The target is programmed cell death protein 5 from placental mammals, a protein linked to apoptosis. The binder is a nanobody, a single antibody domain that reaches its target mainly through three loops, CDR1, CDR2 and CDR3. Residues are numbered sequentially along each chain as shown.

Target sequence: MADEELEALRRQRLAELQAKHGDPGDAAQQEAKHREAEMRNSILAQVLDQSARARLSNLALVKPEKTKAVENYLIQMARYGQLSEKVSEQGLIEILKKVSQQTEKTTTVKFNRRKVMDSDEDDDY

Starting nanobody: QVQLVESGGALVQPGGSLRLSCAASGFIVSYWEMRWYRQAPGKEREWVAGMRPDDDATSYEDSVKGRFTISRDDARNTVYLQMNSLKPEDTAVYYCNVKILRNYWGQGTQVTVSS

The two are predicted to dock like this:
């Protein structure tokens, strides 16, 4: 129900962006973004149950940046073997709380860290 | 569903080479960390090699480093283990592995290194 509308809106947004980019270099960049989106959706479909997928799709319309942060967190956990079962709607709610707290702290610390840490050292690991 | 099918195991002489294959279905190998394990008779299954998604960084257990190479063919959805300079201690059943919520294993392929 709401998932189909949210997915249609995402597709429409993507089509609008593609229409604005007619240059060959922009086409290669758009293809790379499209492949990344396919990868993300494939991974998320493997690790979220139906109710969690629905909730995340609804959130994407209202808070797209928070949704992307949660998706990144889930993808990282999934790809490195840190999930043992599909994430339920309740599990997603807990992750949303963690990501919101981390995003607020990271934004403040990241701003300060970028000015200081970029001048300090080579951090390989 | 998720399936892994290993093949390519054989009897070879010391110093020989083999290439193992792991045909995967039900998921895309480039999106997930793919691993090879082996189990020698009377021993526990041990990790041999891994390939991370995205950056394709590879890692190896110390005893096989420089001799074994993990690689991937995305068009065939297949992972390989190239084994060179084989030694008798490499004799084992070799398993392909992925963790997507739980661990998935193939049935294994027997590699025997013997004069």
């Amino acid at each position: 129900m709401a998932d189909e509308e949210l997915e249609a809106l995402r597709r429409q947004r993507l089509a609008e962006l593609q229409a604005k980019h007619g240059d060959p270099g922009d086409a290669a960049q758009q293809e790379a973004k499209h492949r990344e989106a396919e990868m993300r959706n494939s991974i998320l479909a493997q690790v979220l149950d139906q109710s969690a997928r629905a909730r995340l799709s609804n959130l994407a319309l209202v808070k797209p940046e928070k949704t992307k942060a949660v998706e990144n967190y889930l993808i990282q956990m999934a790809r490195y073997g840190q999930l043992s079962e599909k994430v339920s709607e309740q599990g997603l709610i807990e992750i949303l709380k963690k990501v919101s707290q981390q995003t607020e702290k990271t934004t403040t610390v990241k701003f300060n860290r970028r000015k200081v840490m970029d001048s300090d050292e080579d951090d390989d690991y | 569903q998720v399936q892994l099918v290993e093949s390519g195991g054989a009897l070879v002489q010391p110093g020989g080479s083999l290439r193992l294959s792991c045909a995967a279905s039900g998921f895309i190998v480039s999106y997930w960390e793919m691993r090879w394990y082996r189990q020698a008779p009377g021993k526990e299954r041990e990790w041999v090699a891994g390939m991370r998604p995205d950056d394709d960084a590879t890692s190896y257990e110390d005893s096989v480093k420089g001799r074994f190479t993990i690689s991937r063919d995305d068009a065939r959805n297949t992972v390989y283990l190239q084994m060179n300079s084989l030694k008798p201690e490499d004799t084992a059943v070799y398993y392909c592995n992925v963790k997507i919520l739980r661990n998935y294993w193939g049935q294994g392929t027997q590699v025997t290194v013997s004069s």

The site combines a target helix containing Met39, Ser42, Ile43, Gln46 and Val47 with the stretch from Ala78 to Lys86, which runs from a helix end into a loop. It offers greasy patches, the positive charge of Arg79, and exposed loop backbone. In the starting model, CDR1 lies over the helix and Arg79, CDR2 faces Arg79 and Tyr80, and CDR3 follows the loop.

All structures and outcomes here were computed from modelled interfaces; none was measured in an experiment. Each design below was built from the running best, which changed only when a design scored above it.

## Design 1: Y31W

The edit replaced the binder's Tyr31, in CDR1, with a larger aromatic residue. Tyr31 rested against the target's Met39, Ser42 and Ile43, while its backbone hydrogen-bonded to Arg79. The design scored far below the running best, so the start was kept. The model found no reliable placement for Trp31, and without one the contacts cannot explain the drop.

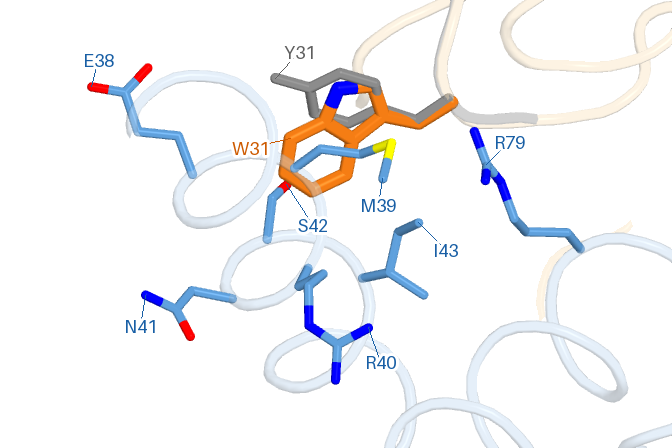
Y31W laid onto the earlier design's pose, with the old side chain in gray, the new one in orange, and target residues including Met39, Ser42, Ile43 and Arg79 in blue. Dashes in these pictures mark polar contacts in a single prediction; a bond that most other predictions lack is treated as absent in the text.

## Design 2: G26S, Y31M

Two CDR1 edits came together. Gly26 had a backbone hydrogen bond to the target's Gln46; Tyr31 made the contacts described above. Methionine keeps some greasy bulk but has no ring or hydroxyl. Scores again fell far below the running best, which stayed unchanged. Neither new residue had a trustworthy placement, and the two effects cannot be separated.

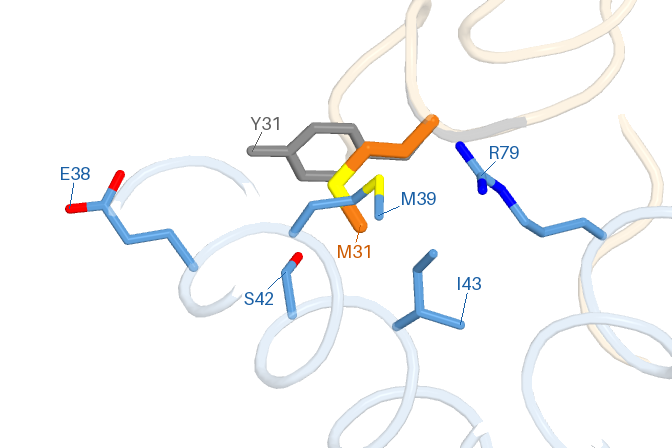
Y31M laid onto the earlier design's pose, near target residues Met39, Ser42, Ile43 and Arg79.

## Design 3: P53R

In CDR2, the binder's Pro53 lay against the target's Arg79. The edit put a long, positively charged side chain there. This design scored below the running best and was set aside. Arg53 reached Tyr80 and hydrogen-bonded to the backbone of Arg79, but the binder shifted and Tyr31 lost Met39 and Ser42. A likely reason is repulsion between Arg53 and Arg79, both positive.

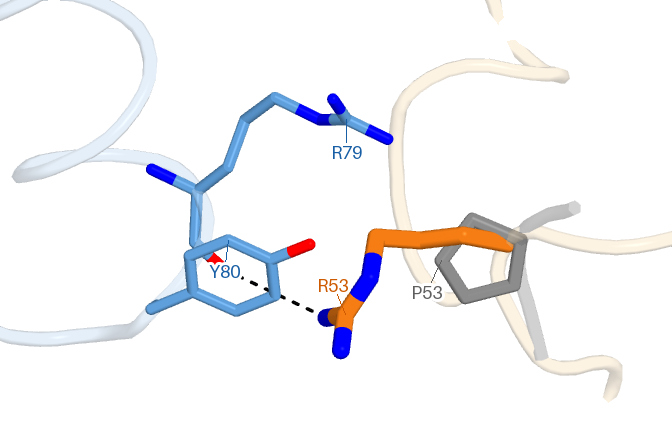
P53R, with the old binder laid onto the new pose, beside target residues Arg79 and Tyr80.

## Design 4: E33L, R52E

The binder's Glu33, in CDR1, was only marginally in contact with Arg79 and Tyr80. Arg52, in CDR2, lay against Tyr80. One edit removed a negative charge and the other reversed a positive one. The pair scored above the running best and was carried forward. Glu52 kept Tyr80, adding a hydrogen bond to it and a salt bridge with the target's Arg113, while the framework residue Trp47 gained Met117. Opposite charges at Glu52 and Arg113 probably helped, though Leu33's share is unknown.

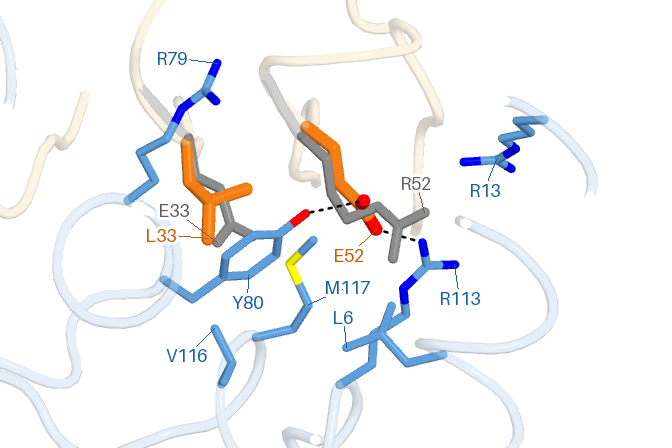
E33L and R52E, with the old binder laid onto the new pose, near target residues Arg79, Tyr80, Arg113 and Met117.

## Design 5: D54L

The binder's Asp54, in CDR2, formed a salt bridge with the target's Arg79. Leucine is of similar size but uncharged and greasy. With this edit, scores dropped far below the running best, which was retained. Leu54 turned to Glu36 and Met39, and Glu52 lost its contacts with Tyr80. The likeliest cause is the loss of the negative charge that had paired with Arg79.

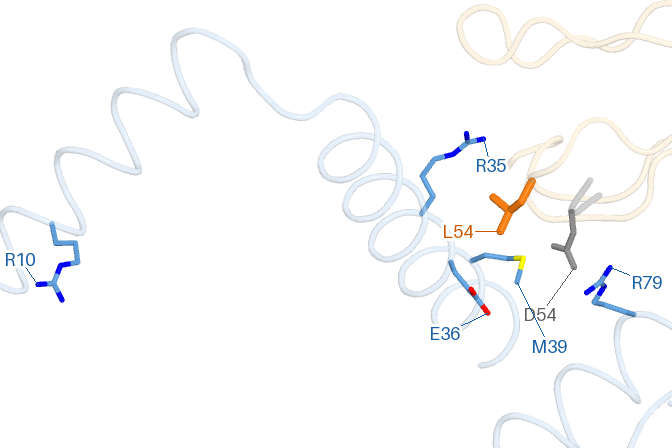
D54L, with target residues Glu36, Met39 and Arg79 among those drawn.

## Design 6: L33Y, E52Y

Both positions from Design 4 changed again, this time to tyrosine. Leu33 had only light contact with Arg79, Tyr80 and Val116; Glu52 held Tyr80 and Arg113. The result was below the running best, so Leu33 and Glu52 stayed. Tyr52 kept no steady contact with the target, and Tyr33 only grazed Arg79. Tyrosine cannot replace glutamate's charge opposite Arg113, which may account for part of the loss.

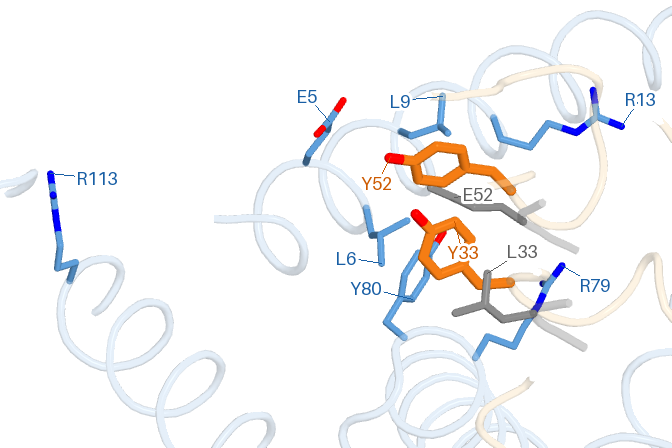
L33Y and E52Y, near target residues Arg79, Tyr80 and Arg113.

## Design 7: L101A

In CDR3, the binder's Leu101 spread across the target's Val47, Leu83, Ser84, Glu85 and Lys86. The edit cut it back to a single methyl group. This smaller residue scored above the running best and was carried forward. Ala101 touched only Glu85 and Lys86, but its backbone now hydrogen-bonded with that of Glu85. Gly26 regained Gln46, and Trp32 reached Val47. A smaller side chain may have let the loop fit more closely.

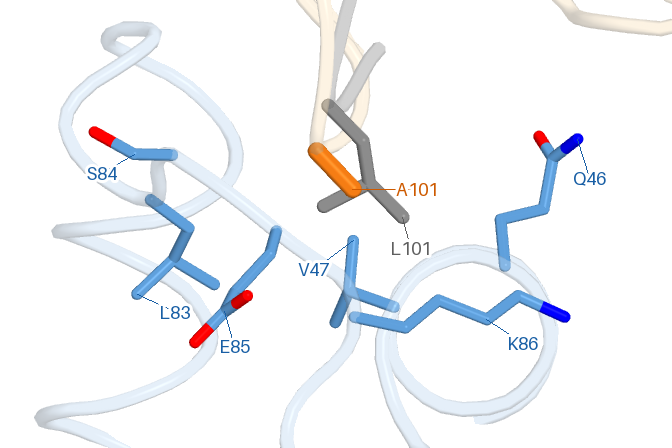
L101A, beside target residues Val47, Leu83, Ser84, Glu85 and Lys86.

## Design 8: D56G

The binder's Asp56 sits in CDR2 without steady contact with the target. The edit removed its side chain entirely. Scores came out far below the running best, and Asp56 was kept. Gly56 touched nothing either, but losses appeared elsewhere: Gly26 and Trp32 let go of Gln46, and Tyr31 lost Ser42. The direct contacts at position 56 don't explain so large a drop.

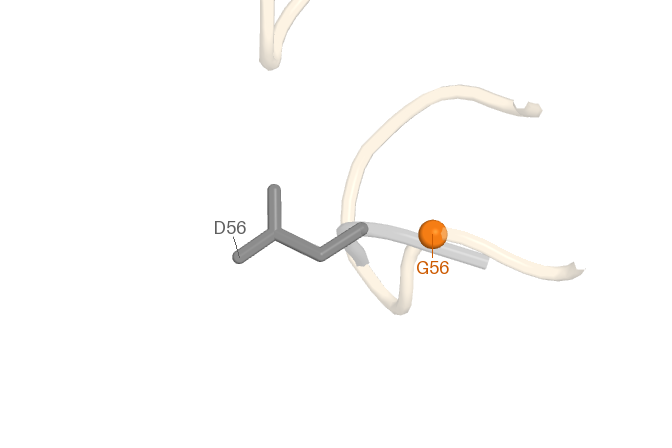
D56G, where no target residue lies close enough to be drawn.

## Design 9: K99Y

The binder's Lys99, in CDR3, lay against the target's Gly81, hydrogen-bonded to its backbone, and formed a salt bridge with Asp120. Tyrosine brings a ring but no positive charge. The design ended far below the running best, and Lys99 remained. Tyr99 did find Gly81, Met117 and the backbone of Leu83, but the binder shifted and Leu33 lost Arg79 and Tyr80. Losing the charge partner of Asp120 is a plausible reason.

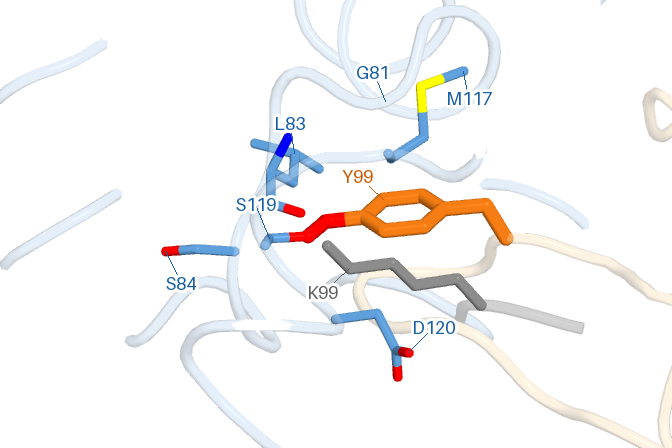
K99Y, near target residues Gly81, Leu83, Met117 and Asp120.

## Design 10: G50D, I100L

The binder's Gly50, in CDR2, had only a slight contact with Met117, and Ile100, in CDR3, rested on Gln46. The edits added a negative charge at one position and made a like-for-like greasy swap at the other. Scores were about level with the running best, so neither edit was adopted. Asp50 gained a salt bridge with Arg113, but Leu100 held Gln46 more weakly and Trp47 lost Met117. Gains and losses may have cancelled out.

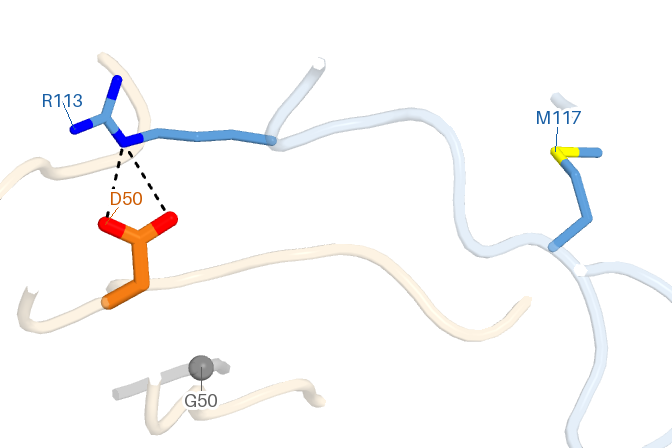
G50D, beside target residues Arg113 and Met117.

## Design 11: I100Y, R102Y

Two neighbouring CDR3 positions became tyrosine. Ile100 lay against Gln46, while Arg102 had slight contact with the target's Leu83 and Tyr125. The pair scored far below the running best, which carried on unchanged. Neither tyrosine was placed reliably, so the contacts give no reason and neither edit can be singled out.

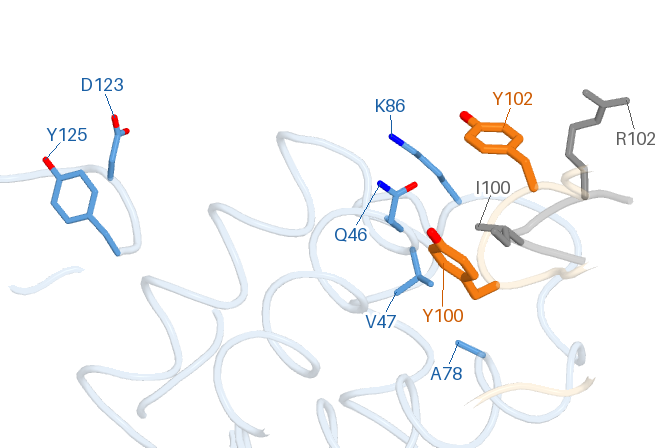
I100Y and R102Y, with target residues Gln46, Val47, Lys86 and Tyr125 among those drawn.

## Design 12: W32Y, D56G

The binder's Trp32, in CDR1, covered the target's Ile43, Gln46, Val47, Ala78 and Arg79. Its edit to tyrosine gave a smaller ring with a hydroxyl. It came with D56G, the edit from Design 8, at a position still without steady contact. Together they scored above the running best and were carried forward. Tyr32 gave up Val47 but hydrogen-bonded to Gln46, and Ser30's backbone gained a hydrogen bond to Arg79. The added polar contact may have helped, but W32Y was never tried alone.

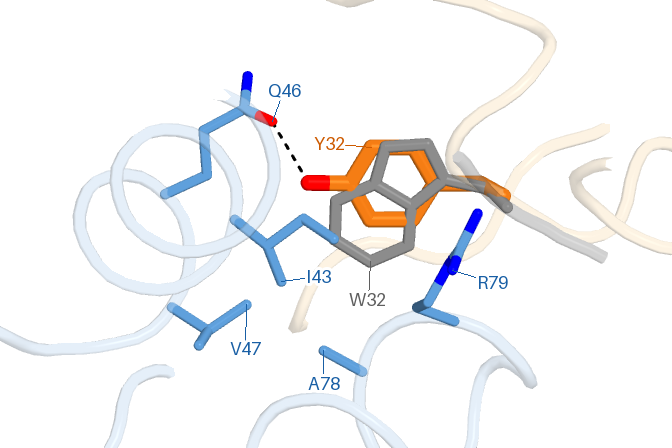
W32Y, near target residues Ile43, Gln46, Val47, Ala78 and Arg79.

## Design 13: K99G, A101G

Both CDR3 edits removed side chains. Lys99 lay against Gly81 and formed a salt bridge with the target's Asp124; Ala101 touched Glu85 and Lys86 and shared a backbone hydrogen bond with Glu85. Scores slipped below the running best, so both residues stayed. The backbone bonding at 101 survived, but Gly99 kept only faint contacts. Loss of the lysine's charge is a reasonable suspect, though the edits were not separated.

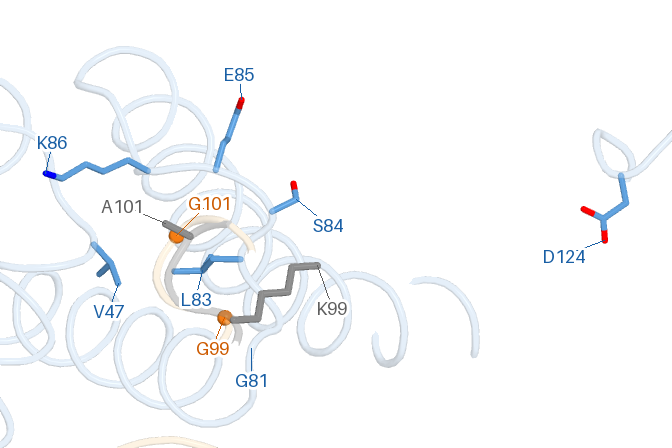
K99G and A101G, near target residues Gly81, Glu85, Lys86 and Asp124.

## Design 14: Y32L, A101G

Here A101G was paired with an edit that replaced Tyr32's ring and hydroxyl with a greasy branch. Tyr32 had touched Ile43, Ala78 and Arg79 and hydrogen-bonded to Gln46. The outcome was far below the running best, which was kept. Leu32 held only Arg79, and Gly101 made just slight contacts. Leucine cannot form the side-chain hydrogen bond to Gln46, a probable part of the loss.

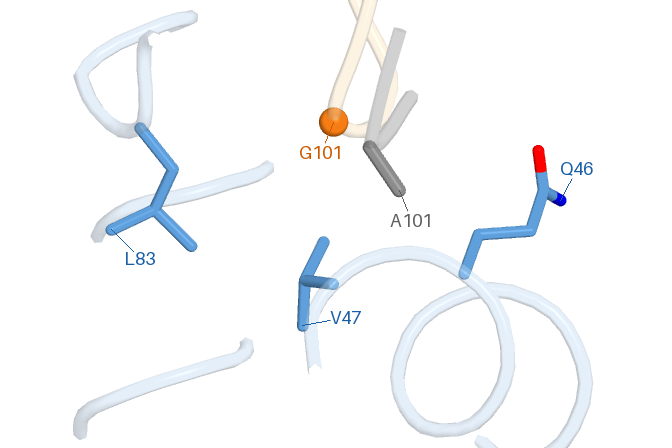
A101G, with the old binder laid onto the new pose, beside target residues Gln46, Val47 and Leu83.

## Design 15: L33G

By now the binder's Leu33 lay against Tyr80 and Met117, with a backbone hydrogen bond to the backbone of Arg79. Glycine could keep only the backbone part. The design scored below the running best, and Leu33 was retained. The backbone bond did persist, but Tyr80 and Met117 were lost, and Glu52 also let go of Tyr80. The missing greasy side chain is the likely cause.

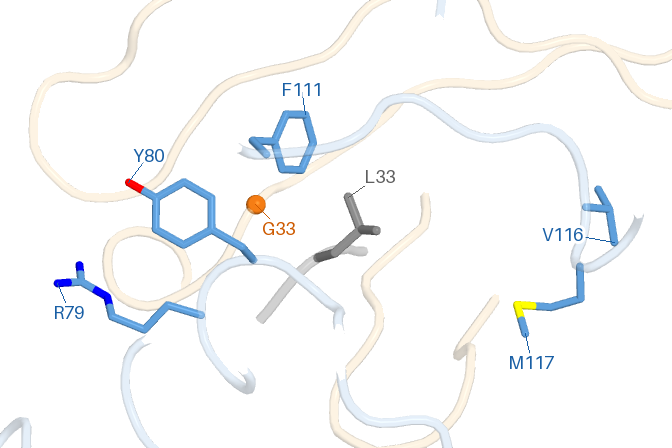
L33G, near target residues Arg79, Tyr80 and Met117.

## Design 16: Y31L, E52R

Tyr31 still covered Met39, Ser42 and Ile43, and Glu52 hydrogen-bonded to Tyr80. The edits took away the ring at 31 and reversed the charge at 52. Scores were below the running best, so neither edit was kept. Leu31 lost Ser42; Arg52 held Tyr80 and added Met117. Leucine's smaller reach may have contributed, but the pair cannot be untangled.

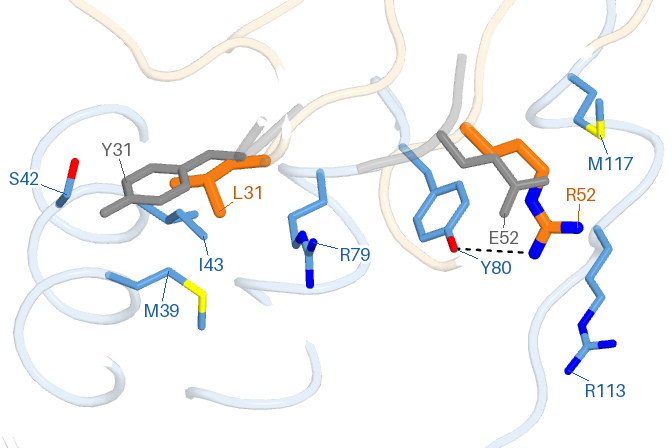
Y31L and E52R, with target residues Met39, Ser42, Tyr80 and Met117 among those drawn.

## The overall best

Design 12 remained the best. It carries W32Y, E33L, R52E, D56G and L101A, and scored far above the start.

Final nanobody: QVQLVESGGALVQPGGSLRLSCAASGFIVSYYLMRWYRQAPGKEREWVAGMEPDDGATSYEDSVKGRFTISRDDARNTVYLQMNSLKPEDTAVYYCNVKIARNYWGQGTQVTVSS

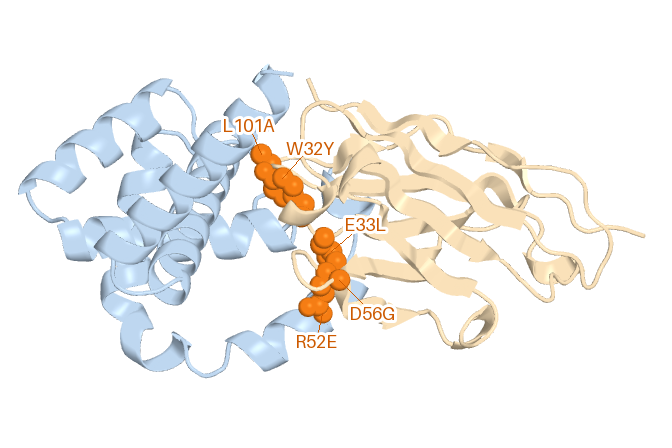
The whole final complex, with the target in pale blue, the binder in pale orange, and the side chains that differ from the start as orange spheres.

## What this target wants from a binder

The predictions favor an acid at 54, facing Arg79, and a lysine at 99, near Gly81 and the acidic residues Asp120 and Asp124. Single edits support both. They also favor leucine over glycine at 33, against Tyr80 and Met117, and a small alanine over leucine at 101, beside Glu85 and Lys86.

Tyrosine at 31 outscored every alternative, though only tryptophan was tried alone. Tyrosine at 32 and glutamate at 52 also look favorable, but their evidence comes from paired edits. Position 56 depends on its surroundings: glycine scored far lower alone, yet was part of the best design.

What to avoid is a positive charge at 53, close to Arg79, and the loss of the charges at 54 and 99. More contact is not always better, since trimming position 101 raised the predicted score.